The target is a DUF4907 domain-containing protein from Chitinophagales.

Target sequence: MKKNLLLITILLLVTAIKISGQNVQGSSQVNTQSKLTYKIINSPYNTYGYDVYADGKLLIHQTSIPAMQGNKGFAAKTNAARVAELVIEKLHKGIMPPTITKEELQKLKVIP

Starting nanobody, numbered sequentially along the chain: QVQLVESGGGLVQTGGSLRLSCAASGRTSSIRIMGWFRQAPGKEREFVSSINLDNGLAFYANSVKGRFTISRDNAKNTVYLQMNSLKAEDTAVYYCAAKDSYGFFGLGGNAKEYWGQGTQVTVSS

Predicted structure:
């Protein structure tokens, strides 16, 4: 009698811990050693954006030109790639957040 | 619409700890990123931390790395900021923020950003 009650209690506690633990998730930190990659994506109006990945996990989904309003991306894939590479460079340098300014976009010649 | 409610602020001594919570309610299924900003008197609002709700990737301002940890409970639509080794410089109103696209808060495209009312954190000597 006592052994069976104790076993049921232990089983219920283990089950409850597993169920409770499934919903509370920790975090992983992007650092200067993370493997950063990007892909060019399609955006509205035949424009282009980029996805940036850290160790294979999606980090940034950018469908529009950063620092500008609206939903249009870059006119050319090469322009989107230049900005994605600048974002990756900033992340590797520990610049957080890796903000892109309109002035930087103009210097890269990726906007008119 | 999304509403954000912060809690857990207060008065703490230098070297102490606090845990902030931010609960999201409303149309939360579109939220991809949640995070924290802070604003000290006479200063501009600054980024503290953010987390991707889907994959758990987190970011920290350099001033808080190693001392603050962001985490999430997606079932409760809640994020937490564990603040350890607190300094006088950490005194600020802390704002929870959420956005409906992956990436960072700020200008850029049609992503909706939502802000809480803030919770005061005061670190005394």
């Amino acid at each position: 009698m006592k052994k069976n009650l104790l076993l049921i209690t232990i089983l219920l506690l283990v089950t409850a811990i597993k169920i409770s633990g499934q919903n509370v998730q920790g975090s992983s930190q992007v650092n200067t050693q993370s493997k950063l990659t990007y892909k060019i994506i399609n955006s509205p109006y035949n424009t282009y954006g980029y996805d940036v990945y850290a160790d294979g996990k999606l980090l940034i989904h950018q469908t529009s030109i950063p620092a500008m309003q609206g939903n249009k991306g870059f006119a050319a894939k090469t322009n989107a790639a230049r900005v994605a590479e600048l974002v990756i460079e900033k992340l590797h340098k520990g610049i957080m957040p890796p903000t892109i300014t309109k002035e930087e976009l103009q210097k890269l010649k990726v906007i008119p | 619409q999304v509403q954000l409610v912060e809690s857990g602020g207060g008065l703490v001594q230098t070297g102490g700890s606090l845990r902030l919570s931010c609960a999201a309610s409303g149309r939360t299924s579109s939220i991809r990123i949640m995070g924290w900003f802070r604003q000290a008197p006479g200063k501009e609002r600054e980024f503290v931390s953010s987390i991707n709700l889907d994959n758990g990737l987190a970011f920290y301002a350099n001033s808080v790395k190693g001392r603050f940890t962001i985490s999430r409970d997606n079932a409760k639509n809640t994020v937490y900021l564990q603040m350890n080794s607190l300094k006088a410089e950490d005194t600020a109103v802390y704002y929870c923020a959420a956005k409906d696209s992956y990436g960072f808060f700020g200008l850029g495209g049609n992503a909706k950003e939502y802000w809480g009312q803030g919770t005061q954190v005061t670190v005394s000597s």

All structures and binding changes here come from a computer model judging predicted interfaces, and none is measured.

The first mutant changes Leu57 to Thr in CDR2 and Gly108 to Arg in CDR3. The model suggests lower affinity than for the starting design, which remains the template. Leu57 normally rests against the target's Val30 and Lys57, while Gly108 only grazes target Ser64, Ala67 and Met68. Thr offers less hydrophobic surface and Arg needs far more room, but the mutant has no reliable pose to show whether either matters.

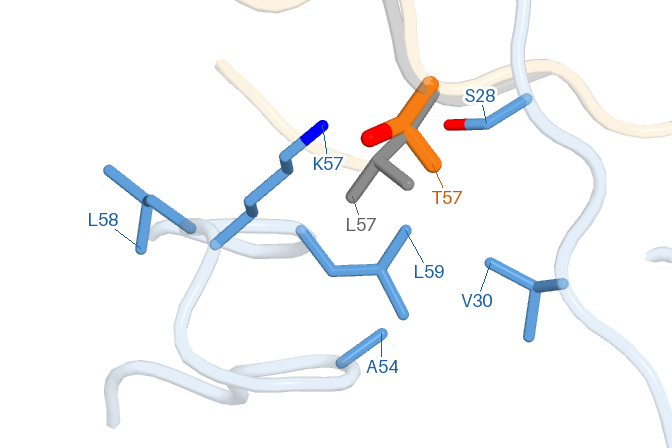
Leu57 to Thr, laid onto the earlier pose near target Val30, Lys57 and Leu59, with the old side chain gray, the new one orange and target residues blue. Here and below, any dashes link polar atoms that lie close in one sampled model; some don't hold up in repeat predictions, and the text doesn't count them.

Next are Asn55 to Asp and Tyr102 to Lys. The predicted verdict is an impaired binder, so the template stays. In the template, Asn55 hydrogen bonds to the backbone of target Leu58, and Tyr102 lies against the target strand at Leu58, Ile60 and His61. Asp cannot donate a hydrogen bond as Asn does, and Lys has no flat ring to pack with. Either could hurt, though again the model cannot place the mutant with confidence.

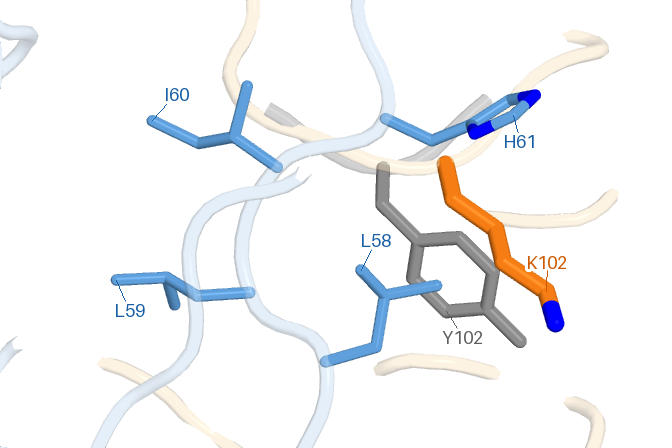
Tyr102 to Lys beside target Leu58, Ile60 and His61.

My guess from the modelling is that Gly56 to Met with Asn110 to Asp strengthens binding, and this mutant becomes the template. Met56 keeps the backbone hydrogen bond to target Ser28 and adds packing on target Gln25, while binder Arg72 loses its side-chain contacts with that glutamine. Asp110 sits against target Asn71 just as Asn did. The extra packing may help, but the two mutations cannot be separated here.

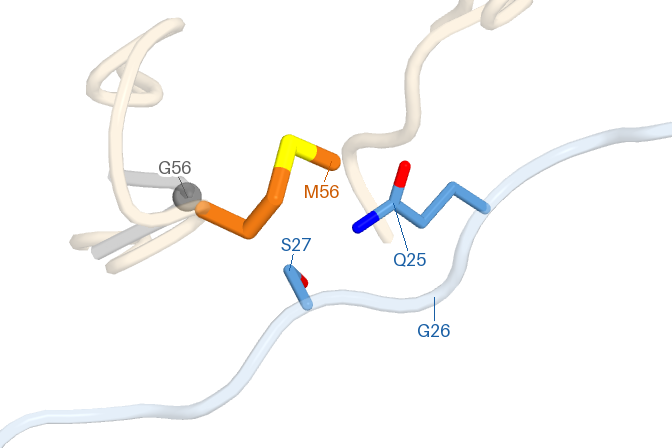
Gly56 to Met near target Gln25, Gly26 and Ser27.

With Leu107 to Gln in CDR3, the target is predicted to associate far more readily, and the mutation is carried forward. Leu only brushes the target around Gln62 and Ser64 to Met68. Gln packs on target Pro66 and Thr99, bonds through its backbone to target Gln62, and uses its side chain to hydrogen bond to the backbone of target Ile100. The likely lesson is that this spot offers polar backbone groups, which an amide can satisfy and a leucine cannot.

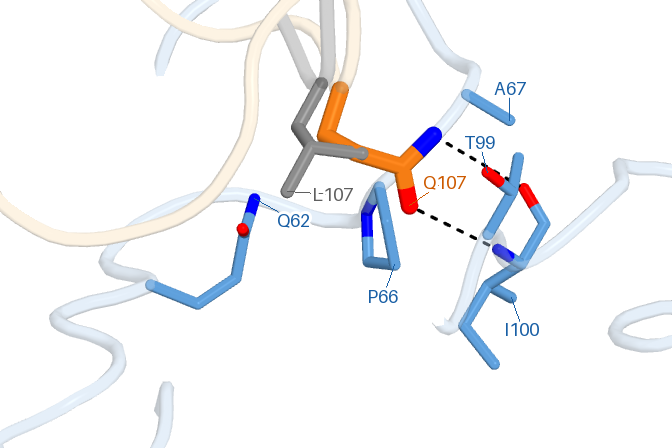
Leu107 to Gln among target Gln62, Pro66, Thr99 and Ile100.

Grafting Met56 to Gly back onto the template leaves its predicted grip about the same, so Met stays for now. The packing on target Gln25 goes, as does binder Arg72's backbone bond to it, but the bond from position 56 to target Ser28 survives. The methionine side chain seems to contribute little in this setting.

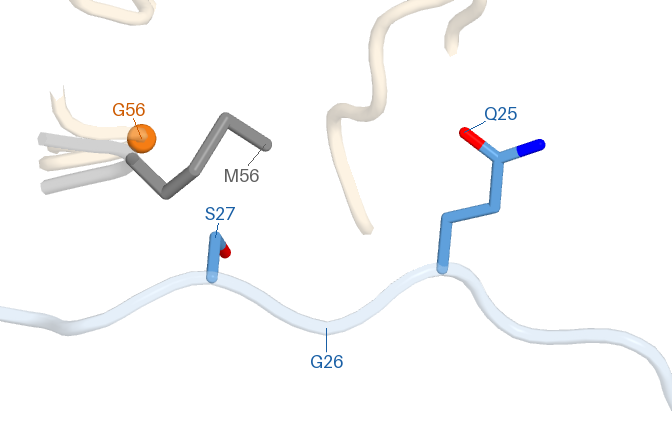
Met56 to Gly near target Gln25, Gly26 and Ser27.

For Asp110 to Ser, the model puts affinity about where it was, and the template is unchanged. Asp leans on target Asn71, whereas the shorter Ser hardly reaches Gly70 and Asn71. Apparently neither the charge nor that packing is essential.

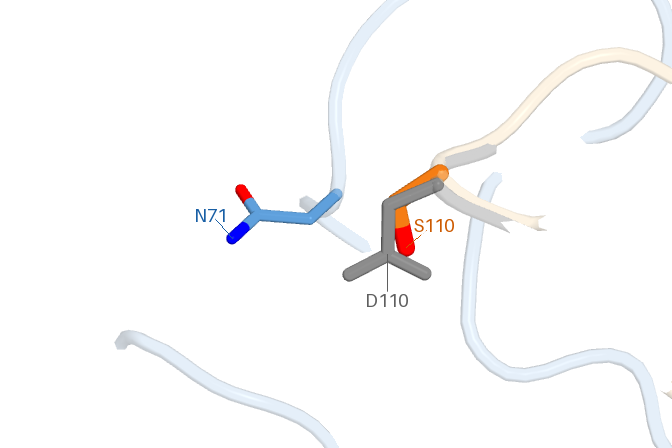
Asp110 to Ser beside target Asn71.

Now take Met56 to Gly, Ala58 to Leu and Gly108 to Asp together. The computed verdict is an improved binder, and all three enter the template. Binder Leu58 makes backbone hydrogen bonds to target Ser28 and Val30, where Ala in the previous template reaches only Ser28. Asp108 gains a hydrogen bond to target Ser64, a natural partner for a carboxylate. Gly56 loses its bond to target Ser28, and binder Phe104 picks up packing on target Leu59. Since Gly56 alone is neutral, the gain probably comes from position 58, position 108 or their combination.

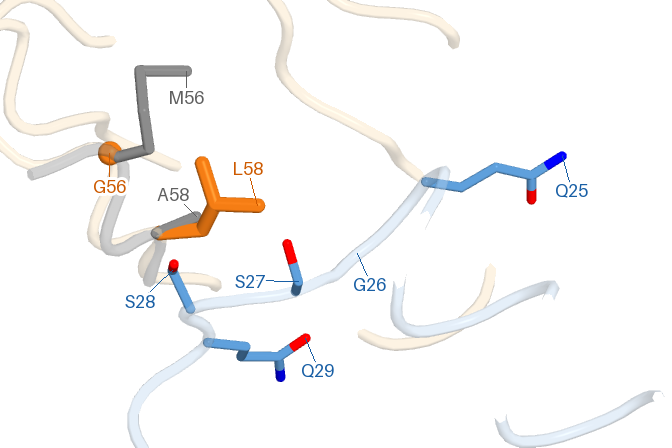
Ala58 to Leu and Met56 to Gly along target Gln25 to Gln29.

Going by the prediction, I expect Asp108 to Ser plus Asp110 to Ser to leave binding essentially unchanged, so both aspartates stay. Ser108 still hydrogen bonds to target Ser64. Ser110 still touches target Asn71, though it lacks the bond that Asp110 makes to target Thr63 in this template. Removing two negative charges at no clear cost suggests that small polar groups are enough here.

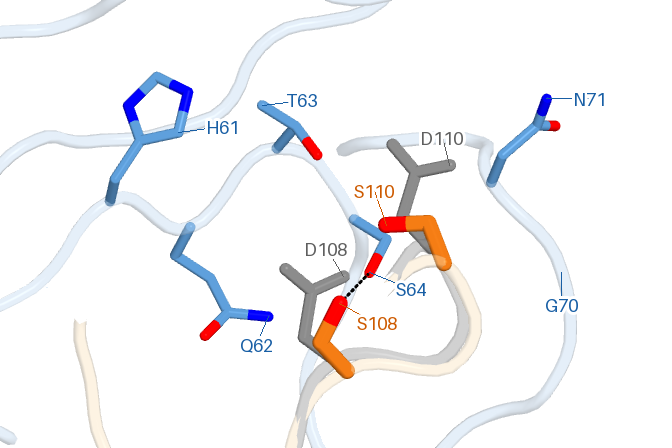
Asp108 to Ser and Asp110 to Ser near target Thr63, Ser64 and Asn71.

The mutant with Leu58 to Ala, Gln107 to Leu and Asp108 to Arg is modelled as engaging the target far less readily, and it is dropped. Leu107 loses all of glutamine's hydrogen bonds, to target Gln62, Ala67 and Ile100. Arg108 misses target Ser64's hydrogen bond, and Ala58 loses the one to target Val30. Undoing Gln107 is the obvious suspect given its effect alone, but the other two may add to the loss.

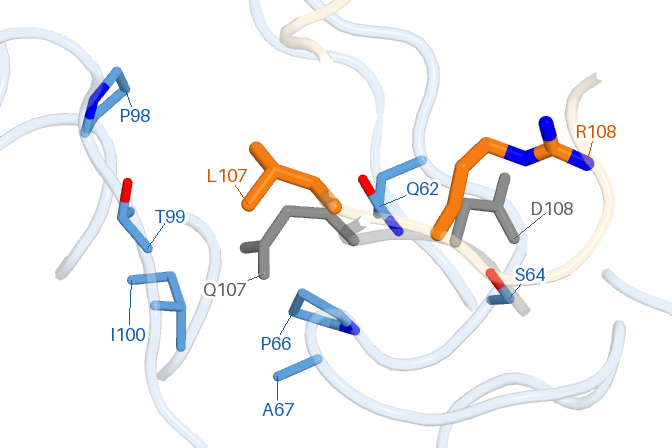
Gln107 to Leu and Asp108 to Arg near target Gln62, Ser64, Thr99 and Ile100.

Putting Asp110 to Asn into the template makes no real difference to its computed grip, and Asp is retained. Asn keeps the bond to target Thr63 and the packing on Asn71, and adds a bond to Asn71's backbone. With position 110 this tolerant and position 56 similarly indifferent, the earlier gain from Met56 with Asp110 has no clear explanation in the contacts.

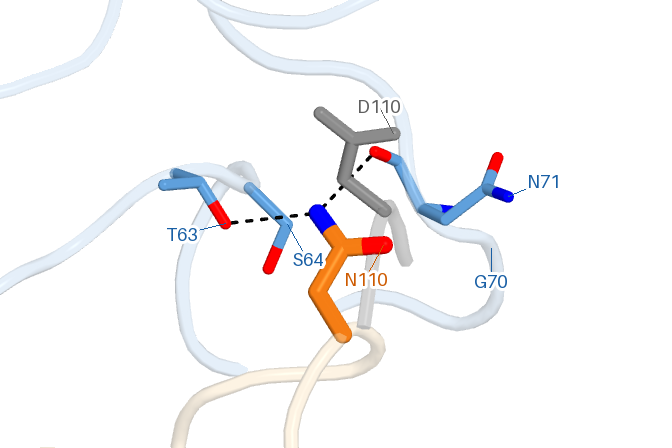
Asp110 to Asn near target Thr63 and Asn71.

According to the model, Asp108 to Pro leaves affinity much lower, so the template stands. Pro trades the Ser64 hydrogen bond for packing on target Ala67, Met68 and Gln69. Next door, binder Gln107 loses its bonds to target Gln62 and Ala67 and its packing on Thr99. Gly108 also lacks the Ser64 bond and works reasonably well, so I infer that proline's rigid backbone pulls Gln107 out of position.

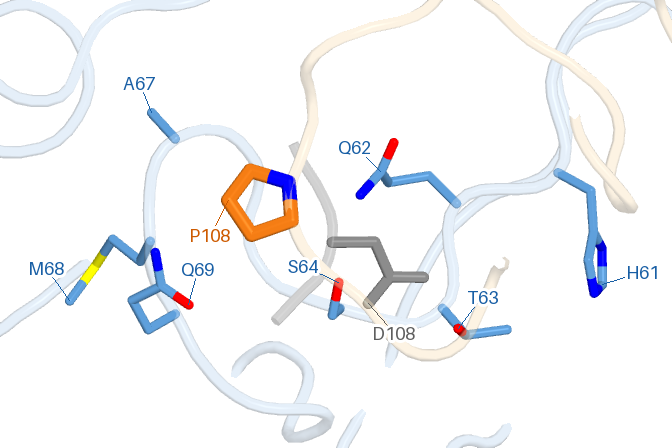
Asp108 to Pro near target Ser64, Ala67, Met68 and Gln69.

For Gly103 to Phe with Asp110 to Glu, the predicted verdict is a badly impaired binder, and neither is kept. Gly103 pairs backbone to backbone with target Leu59. Phe packs on target Ile60 instead, and neighbouring binder Tyr102 loses its backbone bond to target His61. Glu110 gives up the bond to target Thr63, but Ser110 does so harmlessly. I suspect the large ring keeps CDR3 from lying flush against the target strand.

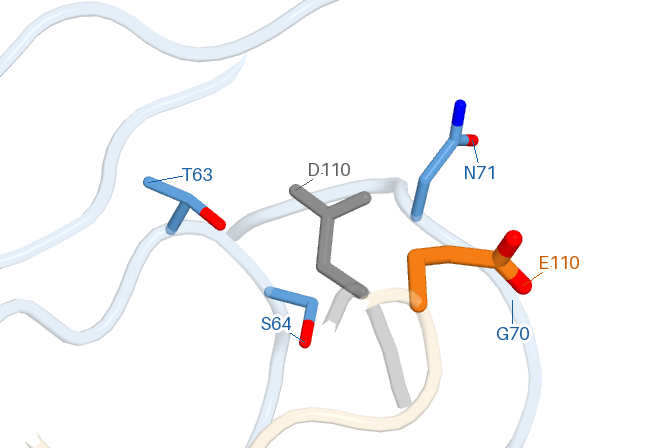
Asp110 to Glu near target Thr63, Gly70 and Asn71.

My reading of the model is that Tyr102 to Gly, Gln107 to His and Asp108 to Ser together weaken binding sharply, leaving the template in place. The pose shifts. Gly102 loses the packing on target Leu58 and His61, binder Gly103 loses its bond to target Leu59, and Ser108 no longer bonds to target Ser64. His107 finds new partners, including target Tyr50, Val87 and Pro98, but these do not compensate. Ser108 is tolerated in another mutant, which points toward the other two mutations.

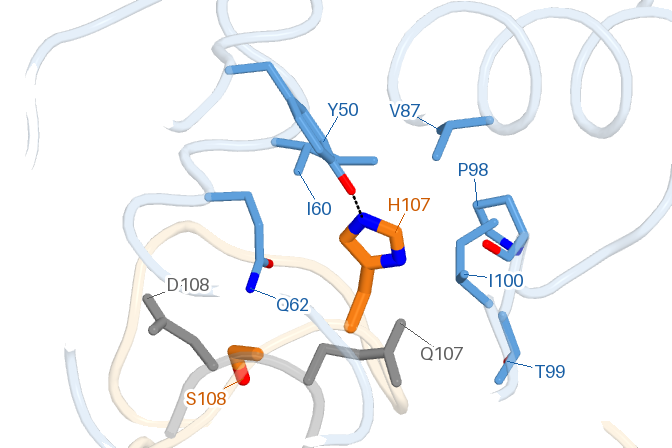
Gln107 to His and Asp108 to Ser near target Tyr50, Gln62, Pro98 and Ile100.

With Gly56 to Gln, Gly103 to Ile and Gly109 to Val, predicted association is far poorer, and the mutant is set aside. Gln56 makes almost no contact, like the glycine it replaces, and Val109 gains packing on target Ala67, Met68 and Gln69. Ile103 loses the backbone bond to target Leu59, while binder Phe104 comes away from target Leu59, Ile60 and Met96. That fits a need for glycine at 103, although Val109 could also distort the loop.

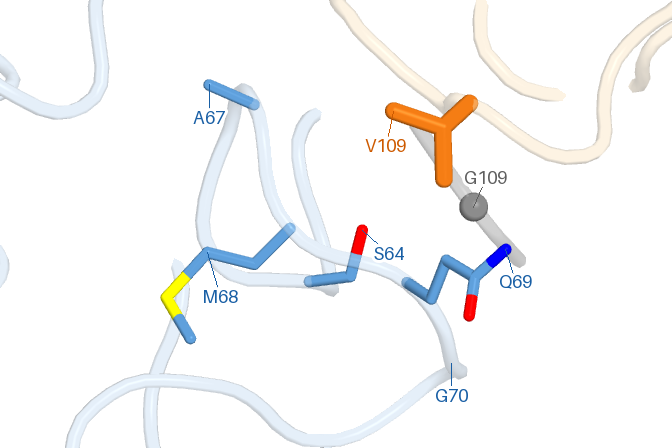
Gly109 to Val near target Ala67, Met68 and Gln69.

Grafting Leu57 to Thr alone onto the template leaves the modelled grip much as it is, and Leu stays. Thr still touches target Leu59 but loses Val30 and Lys57, and a few nearby contacts go too. This hints that Arg108 is the larger problem in the first mutant, though the templates differ.

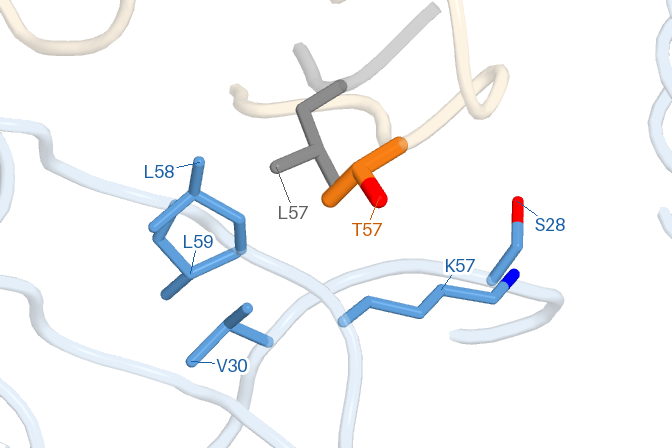
Leu57 to Thr near target Val30, Lys57 and Leu59.

The model suggests that Phe59 to Trp, Tyr102 to His and Gln107 to Glu leave affinity far lower, so none is adopted. Trp59 keeps target Leu59 and Met96 but loses Val30, and His102 stops packing on target His61. Glu107 has nearly the shape of Gln, yet loses the bonds to target Ile100 and Ala67. A carboxylate cannot donate a hydrogen bond to a backbone carbonyl, which may explain part of the drop, but Glu107 is not tested alone.

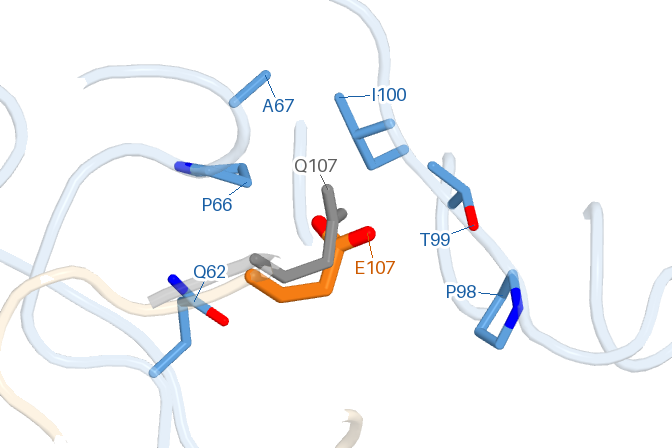
Gln107 to Glu among target Gln62, Ala67, Thr99 and Ile100.

Leu58 to Phe with Tyr102 to Lys gets a computed verdict of weaker binder, and the template holds. Phe58 packs on target Ser28 and Gln29 but loses the backbone bond to Val30. Lys102 keeps its backbone bond to target His61 without packing against that residue. Both mutants carrying Lys102 fare worse, which suggests the tyrosine matters, although each has a second mutation.

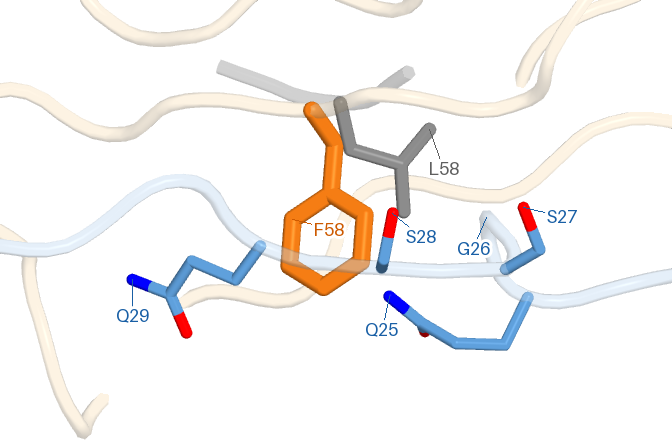
Leu58 to Phe near target Ser27, Ser28 and Gln29.

From the prediction, my guess is that Leu58 to Ile with Phe59 to Ile leaves binding about the same, so the template is unchanged. Ile58 preserves both backbone bonds to target Ser28 and Val30 and adds packing on Ser27. Ile59 covers target Val30, Leu59 and Met96 just as Phe does. That patch seems to need hydrophobic bulk, with an aromatic ring optional.

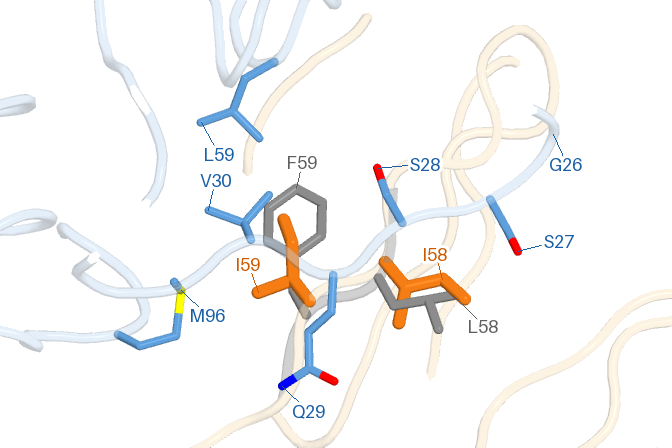
Leu58 to Ile and Phe59 to Ile near target Ser28, Val30, Leu59 and Met96.

With Asn55 to Gln, Gly103 to Trp and Gly109 to Thr, the binder is predicted to associate far less readily, and the template stays. There is no trustworthy pose to inspect. Asn55's bonds to target Lys57 and Leu58 are at stake, as is Gly103's pairing with target Leu59, while Gly109 has little contact to lose. All three mutants with bulk at 103 fare much worse, so Trp is my main suspect.

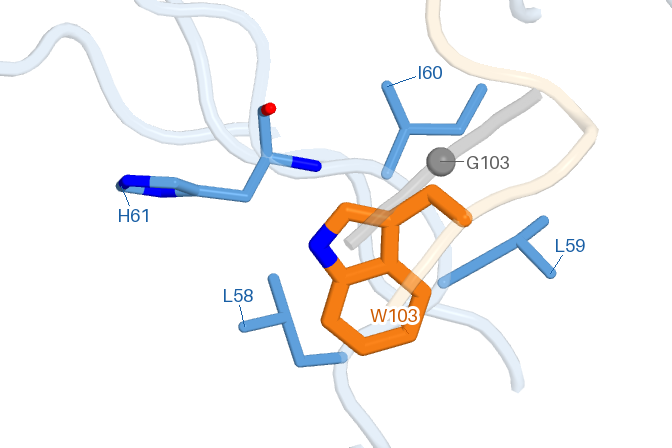
Gly103 to Trp beside target Leu59, Ile60 and His61.

The best design overall carries Ala58 to Leu, Leu107 to Gln, Gly108 to Asp and Asn110 to Asp. It has a confidently modelled interface and is predicted to bind far better than the start.

Final sequence: QVQLVESGGGLVQTGGSLRLSCAASGRTSSIRIMGWFRQAPGKEREFVSSINLDNGLLFYANSVKGRFTISRDNAKNTVYLQMNSLKAEDTAVYYCAAKDSYGFFGQDGDAKEYWGQGTQVTVSS

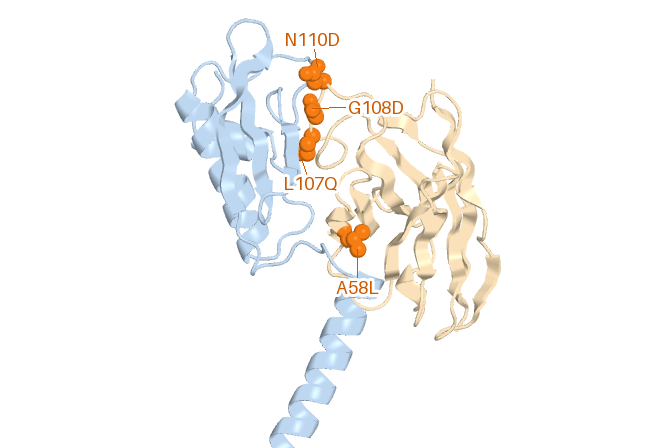
The whole final complex, with the target pale blue, the binder pale orange and the side chains that differ from the start as orange spheres.

The predictions favor a binder that lies close along the target's Lys57 to Gln62 strand, held by Asn55, Tyr102 and Gly103. The clearest preference is for Gln at binder position 107, where a neutral amide reaches the backbone of target Ile100. Keeping Gly103 and Tyr102 also looks wise, although neither is mutated alone. Binder Phe104, never varied, covers target Leu59, Ile60 and Met96 to Pro98.

In CDR2, the predictions favor Leu or Ile at 58, with backbone bonds to target Ser28 and Val30, and Phe or Ile at 59 over the hydrophobic patch. Small polar residues suit 108 and 110 whether charged or not, and 56 and 57 are fairly forgiving. The things to avoid are Pro at 108 and, on less direct evidence, Arg at 108, bulk at 103, and Leu, His or Glu in place of Gln107.